Designing an antibody Fv against a Wocania DUF5606 domain-containing protein

The target was a DUF5606 domain-containing protein from Wocania, possibly just one domain of it: MGLDKVLAISGKPGLYKLIAQTRGGFVAESLIDNKRISVSVQQNVSVLSEIAIYTLTEEVPLRQVFTTIKDKEKGGQTSVKPKDSKDKLEEYFFDVLPDYDEDRVYASDIKKVLQWYNLLHQHNMLSLLDDENNEVKIHDEEE

The starting Fv, with each chain numbered sequentially, was: VH: QVQLVQSGGGVVQPGRSLKLSCLASGYTIDKHSMNWVKQRPGRGLEWIGRIGGSKGLAHYNQDFKDRFTISRDKSKNTLYLQMNSLRPEDTAVYYCARELSMLLYDWGQGTLVTVSS VL: DIQMTQSPSTLSASVGDRVTITCKASENIYNFLSWYQQKPGKAPKLLIYGASYLTTGVPSRFSGSGSGTDFTLTISSLQPDDFATYYCGQNESDPPTFGQGTKVEVK

Predicted structure:
């Protein structure tokens, strides 16, 4: 299983892992409480492997952001808690991604990124960050 | 109705480069992941990689990562495969495929690439 | 990478025969298993996804079963249109991987 099987679902806390395919979508299991839900392909879901963070130059894949956090924390949970003040969250994230776009990445987004990283850590899923397939951000061609 | 029309193949010498095209119709290519699949004669199917929907993140099979690049041009609704430093073992039919619910649902007709002296 | 092993490699059959093709994954892929049909000179066609769900337009004589590591494609009564090569493929983990194929040919 890779990050292509880990979802964030709009309006629902935490992360979900895909465990089965259905005719109209998937069965997903919550990393918070292990409860299973049906997920439609039409719902507002974000696949972690397809998420990127805005910077002043190009967007950076979330996998790379998580890898930087993992290296900084030596595979442990984040040293700043997601519930800490806006200033602490922003200072921490600046160390992780110094050129992040402060006008488009809010403290609430940083909080979510830290919560997601800590969920992966709690479930021993940080190994999904190891590159079985390399992700690169590419610009769309104009010709 | 979704269609994928491929072009850009041919015979090429080892060490050269080739860029394959896959023109999509019936949808906008940034709405779904697009994939490339290789099929050598008598060898079955091998996934090359995909480019994700709106963000355009490319994901590669390690075997192809260093020589092949997936890109797209949203204004032309076209997916590309750039193949560099071609080798005789790259001789194959190359398919583009649209991903729907993580499935390779719609396929192009295939493009033959022959790498030969 | 997840290895996909099909058997048999080649199968000779007559119209009307029941055909069974097996696919084994090297690790648990849940039900993230697809079956493809390919005729000479044509692209693969998705027949079955999620181990057992028929793609729209696929005849009901095709069926799939299995979960975890062991999967089966069955054609209940082979028709002339069914002589082709069949591939299983997994989409549980990147890279997606395929079996080497089973050629179903005229006896």
């Amino acid at each position: 299983m890779g990050l292509d099987k880990v979802l964030a679902i709009s309006g629902k806390p935490g992360l979900y892992k895909l465990i089965a395919q259905t005719r109209g979508g998937f069965v997903a299991e919550s990393l918070i409480d292990n409860k299973r839900i049906s997920v439609s392909v039409q719902q507002n879901v974000s696949v972690l492997s397809e998420i990127a963070i805005y910077t002043l130059t190009e967007e950076v894949p979330l996998r790379q952001v998580f890898t930087t956090i993992k290296d900084k924390e030596k595979g442990g949970q984040t040293s700043v808690k997601p519930k800490d003040s806006k200033d602490k969250l922003e200072e921490y994230f600046f160390d992780v991604l110094p050129d992040y776009d402060e006008d488009r990445v809010y403290a609430s987004d940083i909080k979510k990124v830290l919560q997601w990283y800590n969920l992966l850590h709690q479930h021993n899923m940080l190994s999904l960050l190891d590159d079985e397939n390399n992700e690169v951000k590419i610009h769309d061609e104009e010709e | 109705q979704v269609q994928l029309v491929q072009s850009g193949g041919g015979v090429v010498q080892p060490g050269r480069s080739l860029k394959l095209s896959c023109l999509a119709s019936g949808y906008t290519i940034d709405k779904h992941s697009m994939n490339w699949v290789k099929q050598r004669p008598g060898r079955g199917l091998e996934w090359i990689g995909r480019i994700g929907g709106s963000k355009g993140l490319a994901h590669y099979n390690q075997d192809f990562k260093d020589r092949f690049t997936i890109s797209r041009d949203k204004s032309k609704n076209t997916l590309y495969l750039q193949m560099n430093s071609l080798r005789p073992e790259d001789t194959a039919v190359y398919y583009c495929a649209r991903e729907l619910s993580m499935l390779l649902y719609d396929w192009g007709q295939g493009t033959l690439v022959t790498v030969s002296s | 990478d997840i290895q996909m092993t099909q058997s048999p490699s080649t199968l000779s059959a007559s119209v009307g025969d029941r055909v069974t093709i097996t696919c084994k994954a090297s690790e648990n892929i849940y039900n993230f298993l697809s079956w493809y049909q390919q005729k000479p000179g044509k692209a693969p066609k998705l027949l079955i996804y999620g181990a057992s769900y028929l793609t729209t337009g696929v005849p009901s004589r095709f069926s799939g079963s299995g979960s975890g590591t062991d999967f089966t494609l069955t054609i209940s009564s082979l028709q002339p249109d069914d002589f082709a090569t069949y591939y299983c493929g997994q989409n549980e983990s990147d890279p997606p991987t395929f079996g080497q194929g089973t050629k179903v040919e005229v006896k």

Every structure and binding effect described here was predicted by computation, and none was measured.

The first mutant combined heavy-chain L57I with light-chain N91S and was predicted to be affinity-neutral. Isoleucine kept leucine's packing against target E50 and P61 but lost target K137. Serine preserved the hydrogen bond to target K5, understandably, since that bond used the binder's backbone. Neither swap was kept.

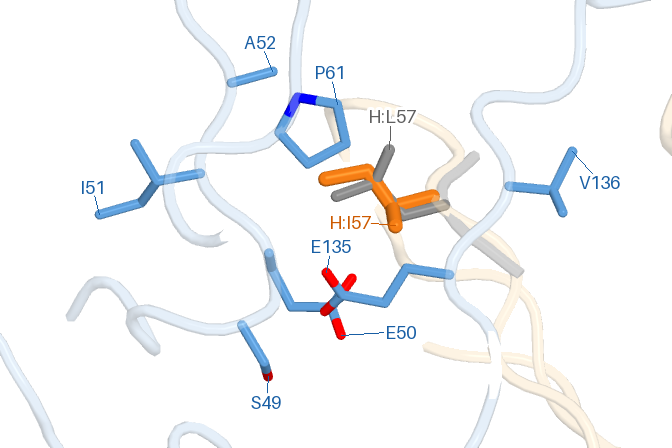
Heavy-chain L57I near target E50 and P61, with the old side chain gray, the new one orange and target residues blue. Here and below, any dashes link polar atoms that lie close in one sampled model; only those that persist from model to model count as bonds in the text.

Heavy-chain G52L with light-chain F32Y appeared to leave predicted affinity far lower. G52 had only grazed target E50, whereas F32 had nestled against target K5, L18, I19, A20, Q21 and F26. The mutant could not be placed reliably, so crowding by leucine or the added hydroxyl remained a guess.

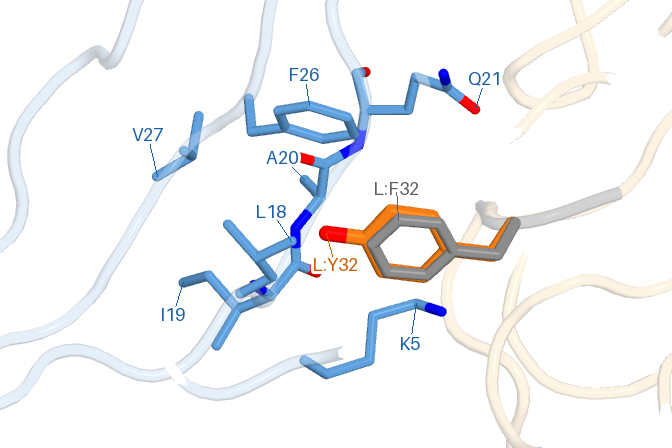
Light-chain F32Y overlaid on the earlier pose, near target L18, Q21 and F26.

Next came heavy-chain A58L and H59Y, which badly hurt predicted binding. Histidine's hydrogen bonds to target E50 and E135 gave way to one from tyrosine to the backbone of target S49. Leucine touched target K137 and H139, but the backbone bonds from heavy-chain 58 and 60 to target V136 and N134 disappeared. The target's tail had probably slipped out of alignment.

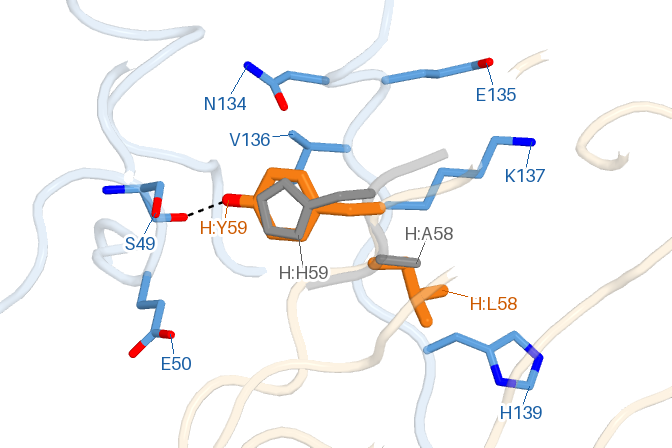
Heavy-chain A58L and H59Y with target S49, E50, V136 and H139.

The pair of heavy-chain swaps K55R and L57E was computed to be strongly affinity-reducing. K55 had formed a salt bridge with target E59, and L57 had rested on target E50, P61 and K137. No dependable structure emerged, but arginine preserved the charge, making repulsion between the new glutamate and target E50 a plausible suspect.

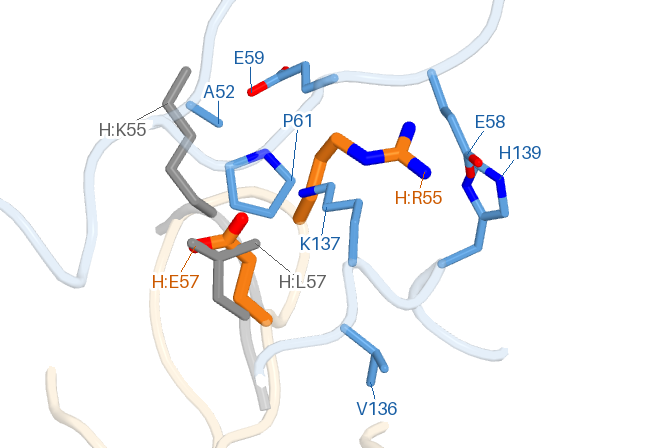
Heavy-chain K55R and L57E overlaid on the earlier pose, near target E59, P61 and K137.

Light-chain Y30K and Y49F seemed to leave predicted affinity higher, and this mutant replaced the start as the best design so far. Lysine packed against target I19, which tyrosine had only brushed; its long hydrocarbon stem can suit such a nonpolar neighbor. Phenylalanine stayed against target Q21 and R23 while giving up a hydrogen bond to the latter's backbone. That bond was apparently dispensable, although neither swap could be credited alone.

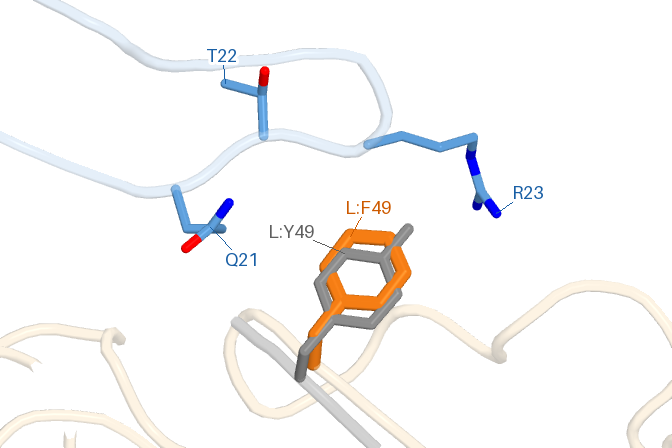
Light-chain Y49F with target Q21, T22 and R23.

Consider heavy-chain L103G with light-chain F32M. They hurt modelled binding severely compared with the best design so far. L103 had scarcely reached target Q21, while F32 had covered target I19, A20, Q21 and F26. Trading a rigid ring for a flexible chain, and leucine for glycine, may have loosened both loops, but the new arrangement was uncertain.

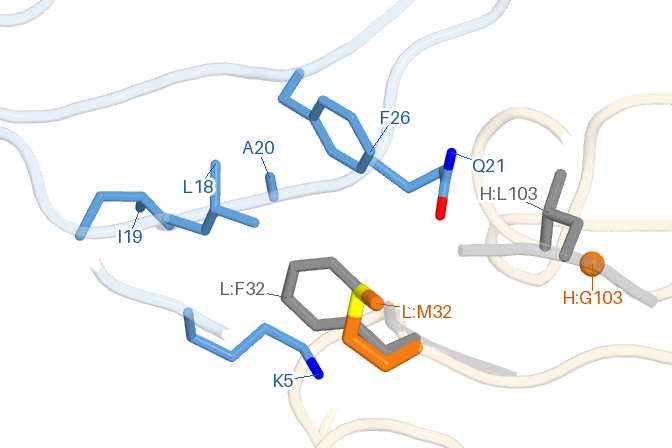
Heavy-chain L103G and light-chain F32M overlaid on the earlier pose, near target I19, Q21 and F26.

For heavy-chain L57A with light-chain F32T, the prediction was sharply reduced affinity. Both swaps shrank side chains that had supplied packing, one at target E50 and P61 and the other around target Q21 and F26. Lost nonpolar surface was a reasonable explanation, though no trustworthy pose confirmed it.

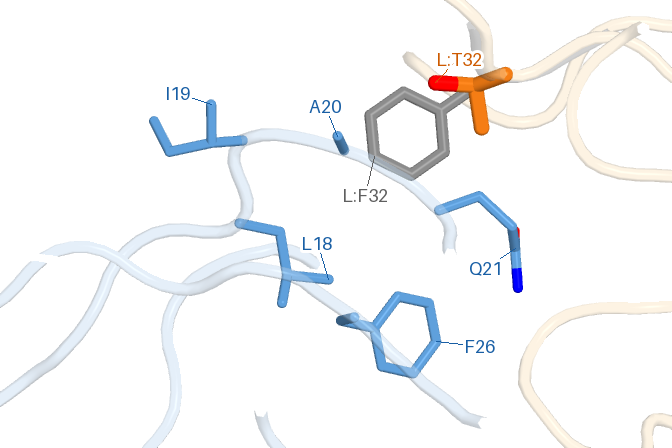
Light-chain F32T overlaid on the earlier pose, near target I19, A20, Q21 and F26.

Light-chain Y53F and E92M appeared to leave expected affinity much lower. Y53 had lain against target T22 and R23, and E92 had lightly touched target M1 and K5. Both swaps removed polar groups, but the complex became uncertain, and the old contacts did not explain so large a loss.

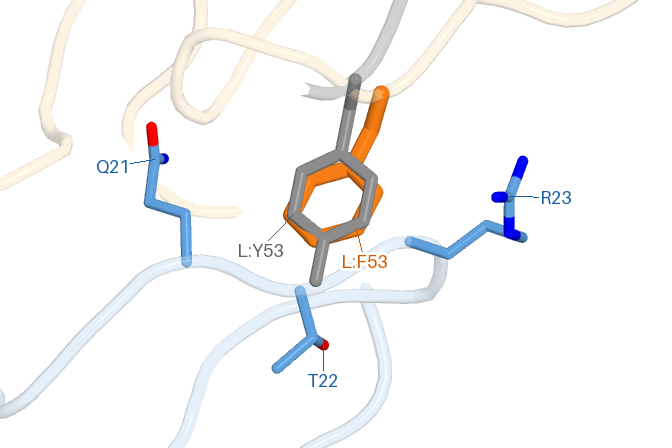
Light-chain Y53F beside target T22 and R23.

Then came heavy-chain A58F and M102I, which greatly weakened predicted binding. A58 had sat beside target E135 and V136, and M102 had fitted against target K5, L18 and F26. With no reliable pose, one could only infer that the ring disturbed the tail or that branched isoleucine fitted less well than flexible methionine.

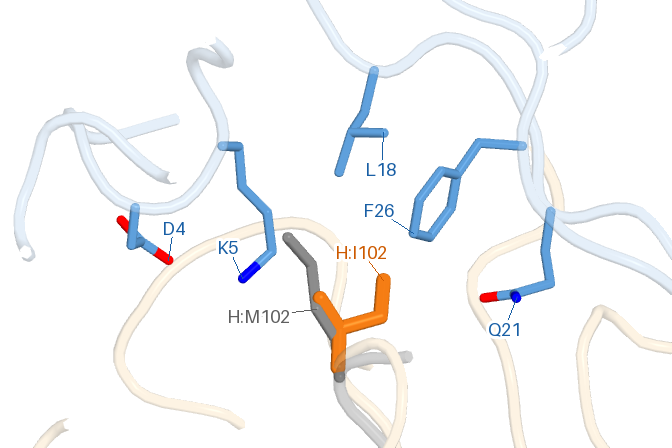
Heavy-chain M102I with target K5, L18 and F26.

Heavy-chain A58T with light-chain Y53N was modelled as strongly affinity-reducing. Threonine added a branch near target V136, and asparagine removed the ring that had met target T22 and R23. The new contacts could not be established. Every replacement of A58 had fared poorly, suggesting a preference for alanine, although each had a companion swap.

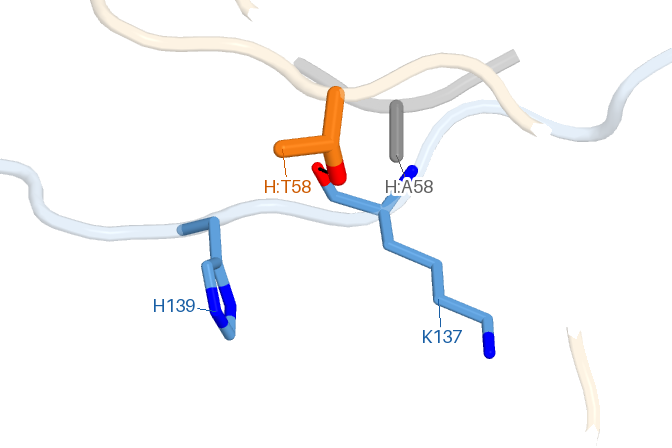
Heavy-chain A58T near target K137 and H139.

Heavy-chain S54G and K55V seemed to leave computed affinity higher, and both were carried into the best design so far. Position 54 made no lasting contact before or after. Valine gave up lysine's salt bridge to target E59 and hydrogen bond to target Y54, merely skimming target A52, E59 and I138. Elsewhere, heavy-chain H59 gained a hydrogen bond to the backbone of target S49, and the light-chain E92 backbone gained one to target K5. The local losses could not explain the improvement; perhaps the altered loop let the binder settle better.

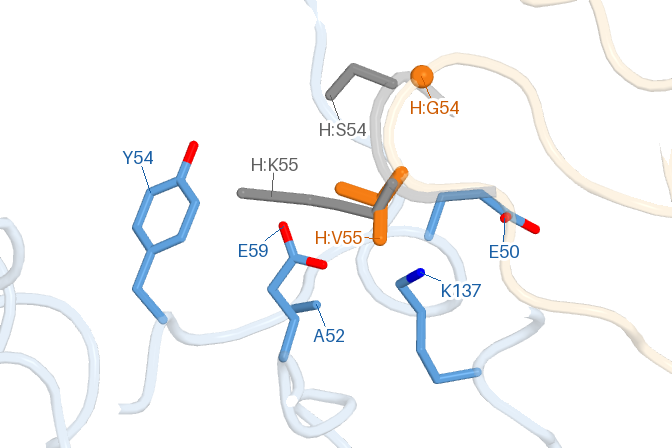
Heavy-chain S54G and K55V with target A52, Y54 and E59.

Take heavy-chain G52D and H59Y. Together they hurt predicted binding badly. Aspartate pressed a negative charge against target E50, where glycine had hardly made contact. Tyrosine kept the bond to target S49 but again lost histidine's bond to target E50, and heavy-chain A58 and Y60 lost their hold on target V136. Repulsion and a displaced tail may both have contributed.

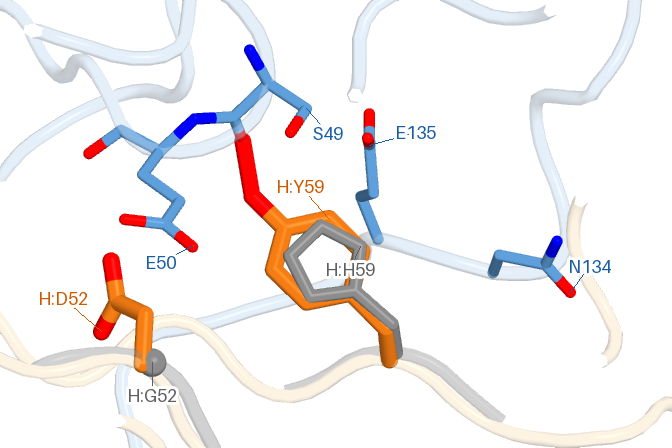
Heavy-chain G52D and H59Y with target S49, E50 and N134.

The computed verdict on heavy-chain G56R with light-chain Y53D was a large reduction in affinity. G56 had just reached target I138, and Y53 had leaned on target T22 and R23. Aspartate might have paired with that arginine, but no convincing complex formed. Lost aromatic packing or lost glycine flexibility could have been responsible.

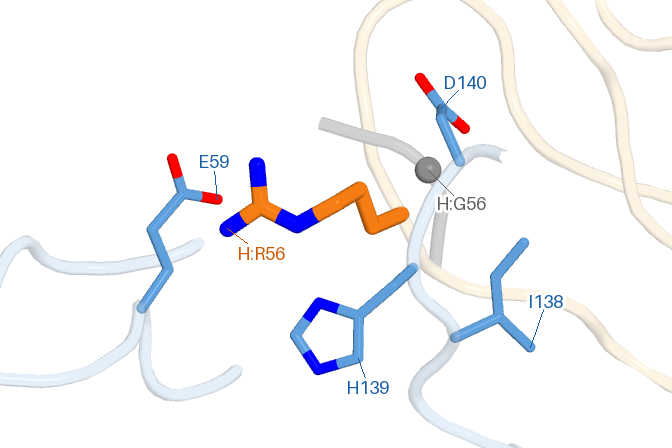
Heavy-chain G56R near target E59, I138 and D140.

Light-chain N31M and L54S appeared to leave modelled affinity far lower. Asparagine had packed against target A20 and Q21 and hydrogen-bonded to the latter's backbone, whereas methionine held no stable contact. Position 54 stayed marginal to target R23. Heavy-chain M102 and light-chain K30 and F32 also lost some packing, suggesting that the asparagine had helped seat this whole patch.

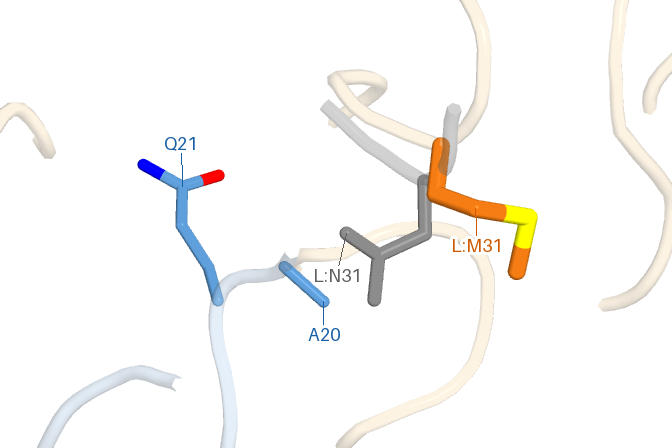
Light-chain N31M with target A20 and Q21.

Now consider heavy-chain L57I with light-chain F32L. They hardly changed predicted binding and were not kept. Isoleucine retained target E50 and P61 and added target E135. Leucine kept only target L18 and Q21 from the ring's broad footprint, while light-chain K30 gained a hydrogen bond to the backbone of target L18. The ring was therefore replaceable here, possibly because gains offset losses.

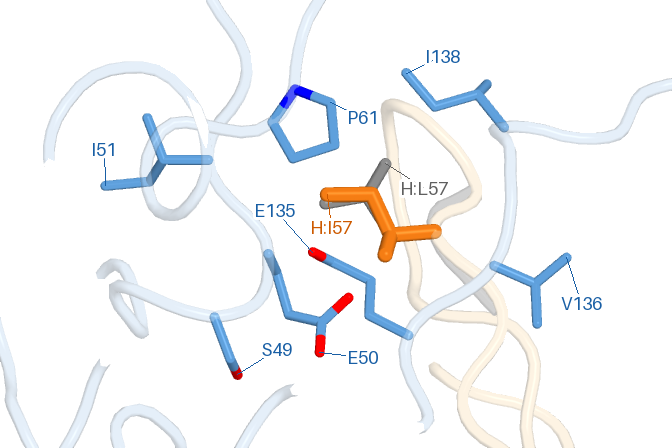
Heavy-chain L57I with target E50, P61 and E135.

Heavy-chain G56F with light-chain S93K was predicted to be strongly affinity-reducing. Phenylalanine exchanged glycine's faint contact with target I138 for a faint one with target Y54. Lysine lost serine's hydrogen bond to the backbone of target M1 and only grazed target D4. Heavy-chain H59 also left target S49, and light-chain K30 left target I19, which suggested a wider shift.

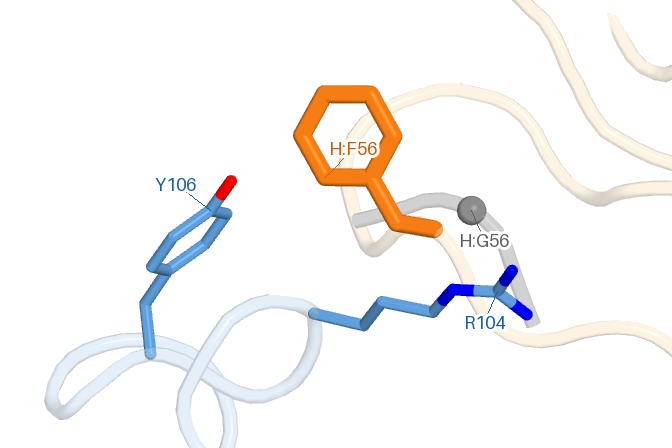
Heavy-chain G56F near target R104 and Y106, with the old binder overlaid on the new pose.

Heavy-chain I51F with light-chain G50A seemed to leave predicted affinity much lower. I51 had no persistent target contact in the best design so far, and G50 had only brushed target Q21. Both swaps added bulk, but the mutant's placement was unresolved and the contacts offered no explanation.

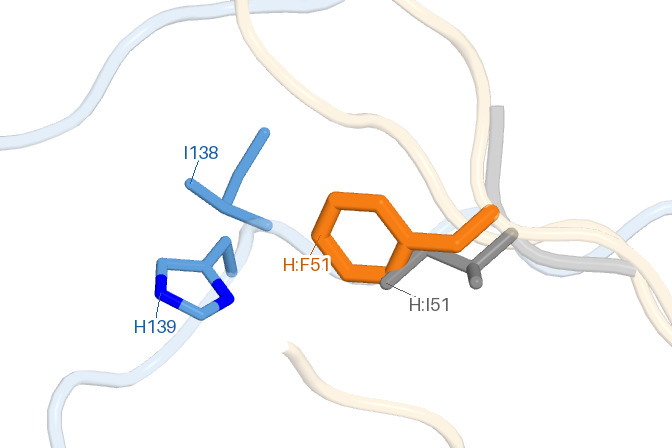
Heavy-chain I51F near target I138 and H139.

The best design overall carried heavy-chain S54G and K55V with light-chain Y30K and Y49F. It was predicted to bind far better than the start, through a confidently modelled interface. Its sequence was: VH: QVQLVQSGGGVVQPGRSLKLSCLASGYTIDKHSMNWVKQRPGRGLEWIGRIGGGVGLAHYNQDFKDRFTISRDKSKNTLYLQMNSLRPEDTAVYYCARELSMLLYDWGQGTLVTVSS VL: DIQMTQSPSTLSASVGDRVTITCKASENIKNFLSWYQQKPGKAPKLLIFGASYLTTGVPSRFSGSGSGTDFTLTISSLQPDDFATYYCGQNESDPPTFGQGTKVEVK

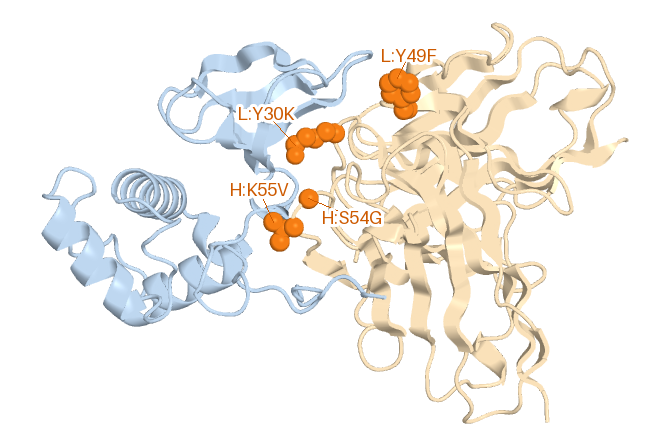
The final complex, with the target pale blue, the binder pale orange and side chains that differ from the start as orange spheres.

Against the target surface from L18 to F26, the predictions favored nonpolar packing edged by polar groups. That meant methionine at heavy-chain 102, with light-chain lysine at 30, hydrogen-bonding asparagine at 31, phenylalanine or possibly leucine at 32, phenylalanine at 49 and tyrosine at 53. Light-chain 91 to 93 supplied hydrogen bonds to target M1 and K5.

Around target S49, E50 and P61, they favored leucine or isoleucine at heavy-chain 57 and histidine at 59, alongside the G54 and V55 pair and small residues at 52, 56 and 58. The target's acidic tail met heavy-chain framework residues K19, R72, K74 and K76, whose salt bridges were never tested by a swap. Because all swaps came in pairs, single-position lessons remained inferences, but the predictions argued against acidic side chains near target E50, bulk in place of interface glycines, and sacrificing the backbone hydrogen bonds to target Q21 and V136.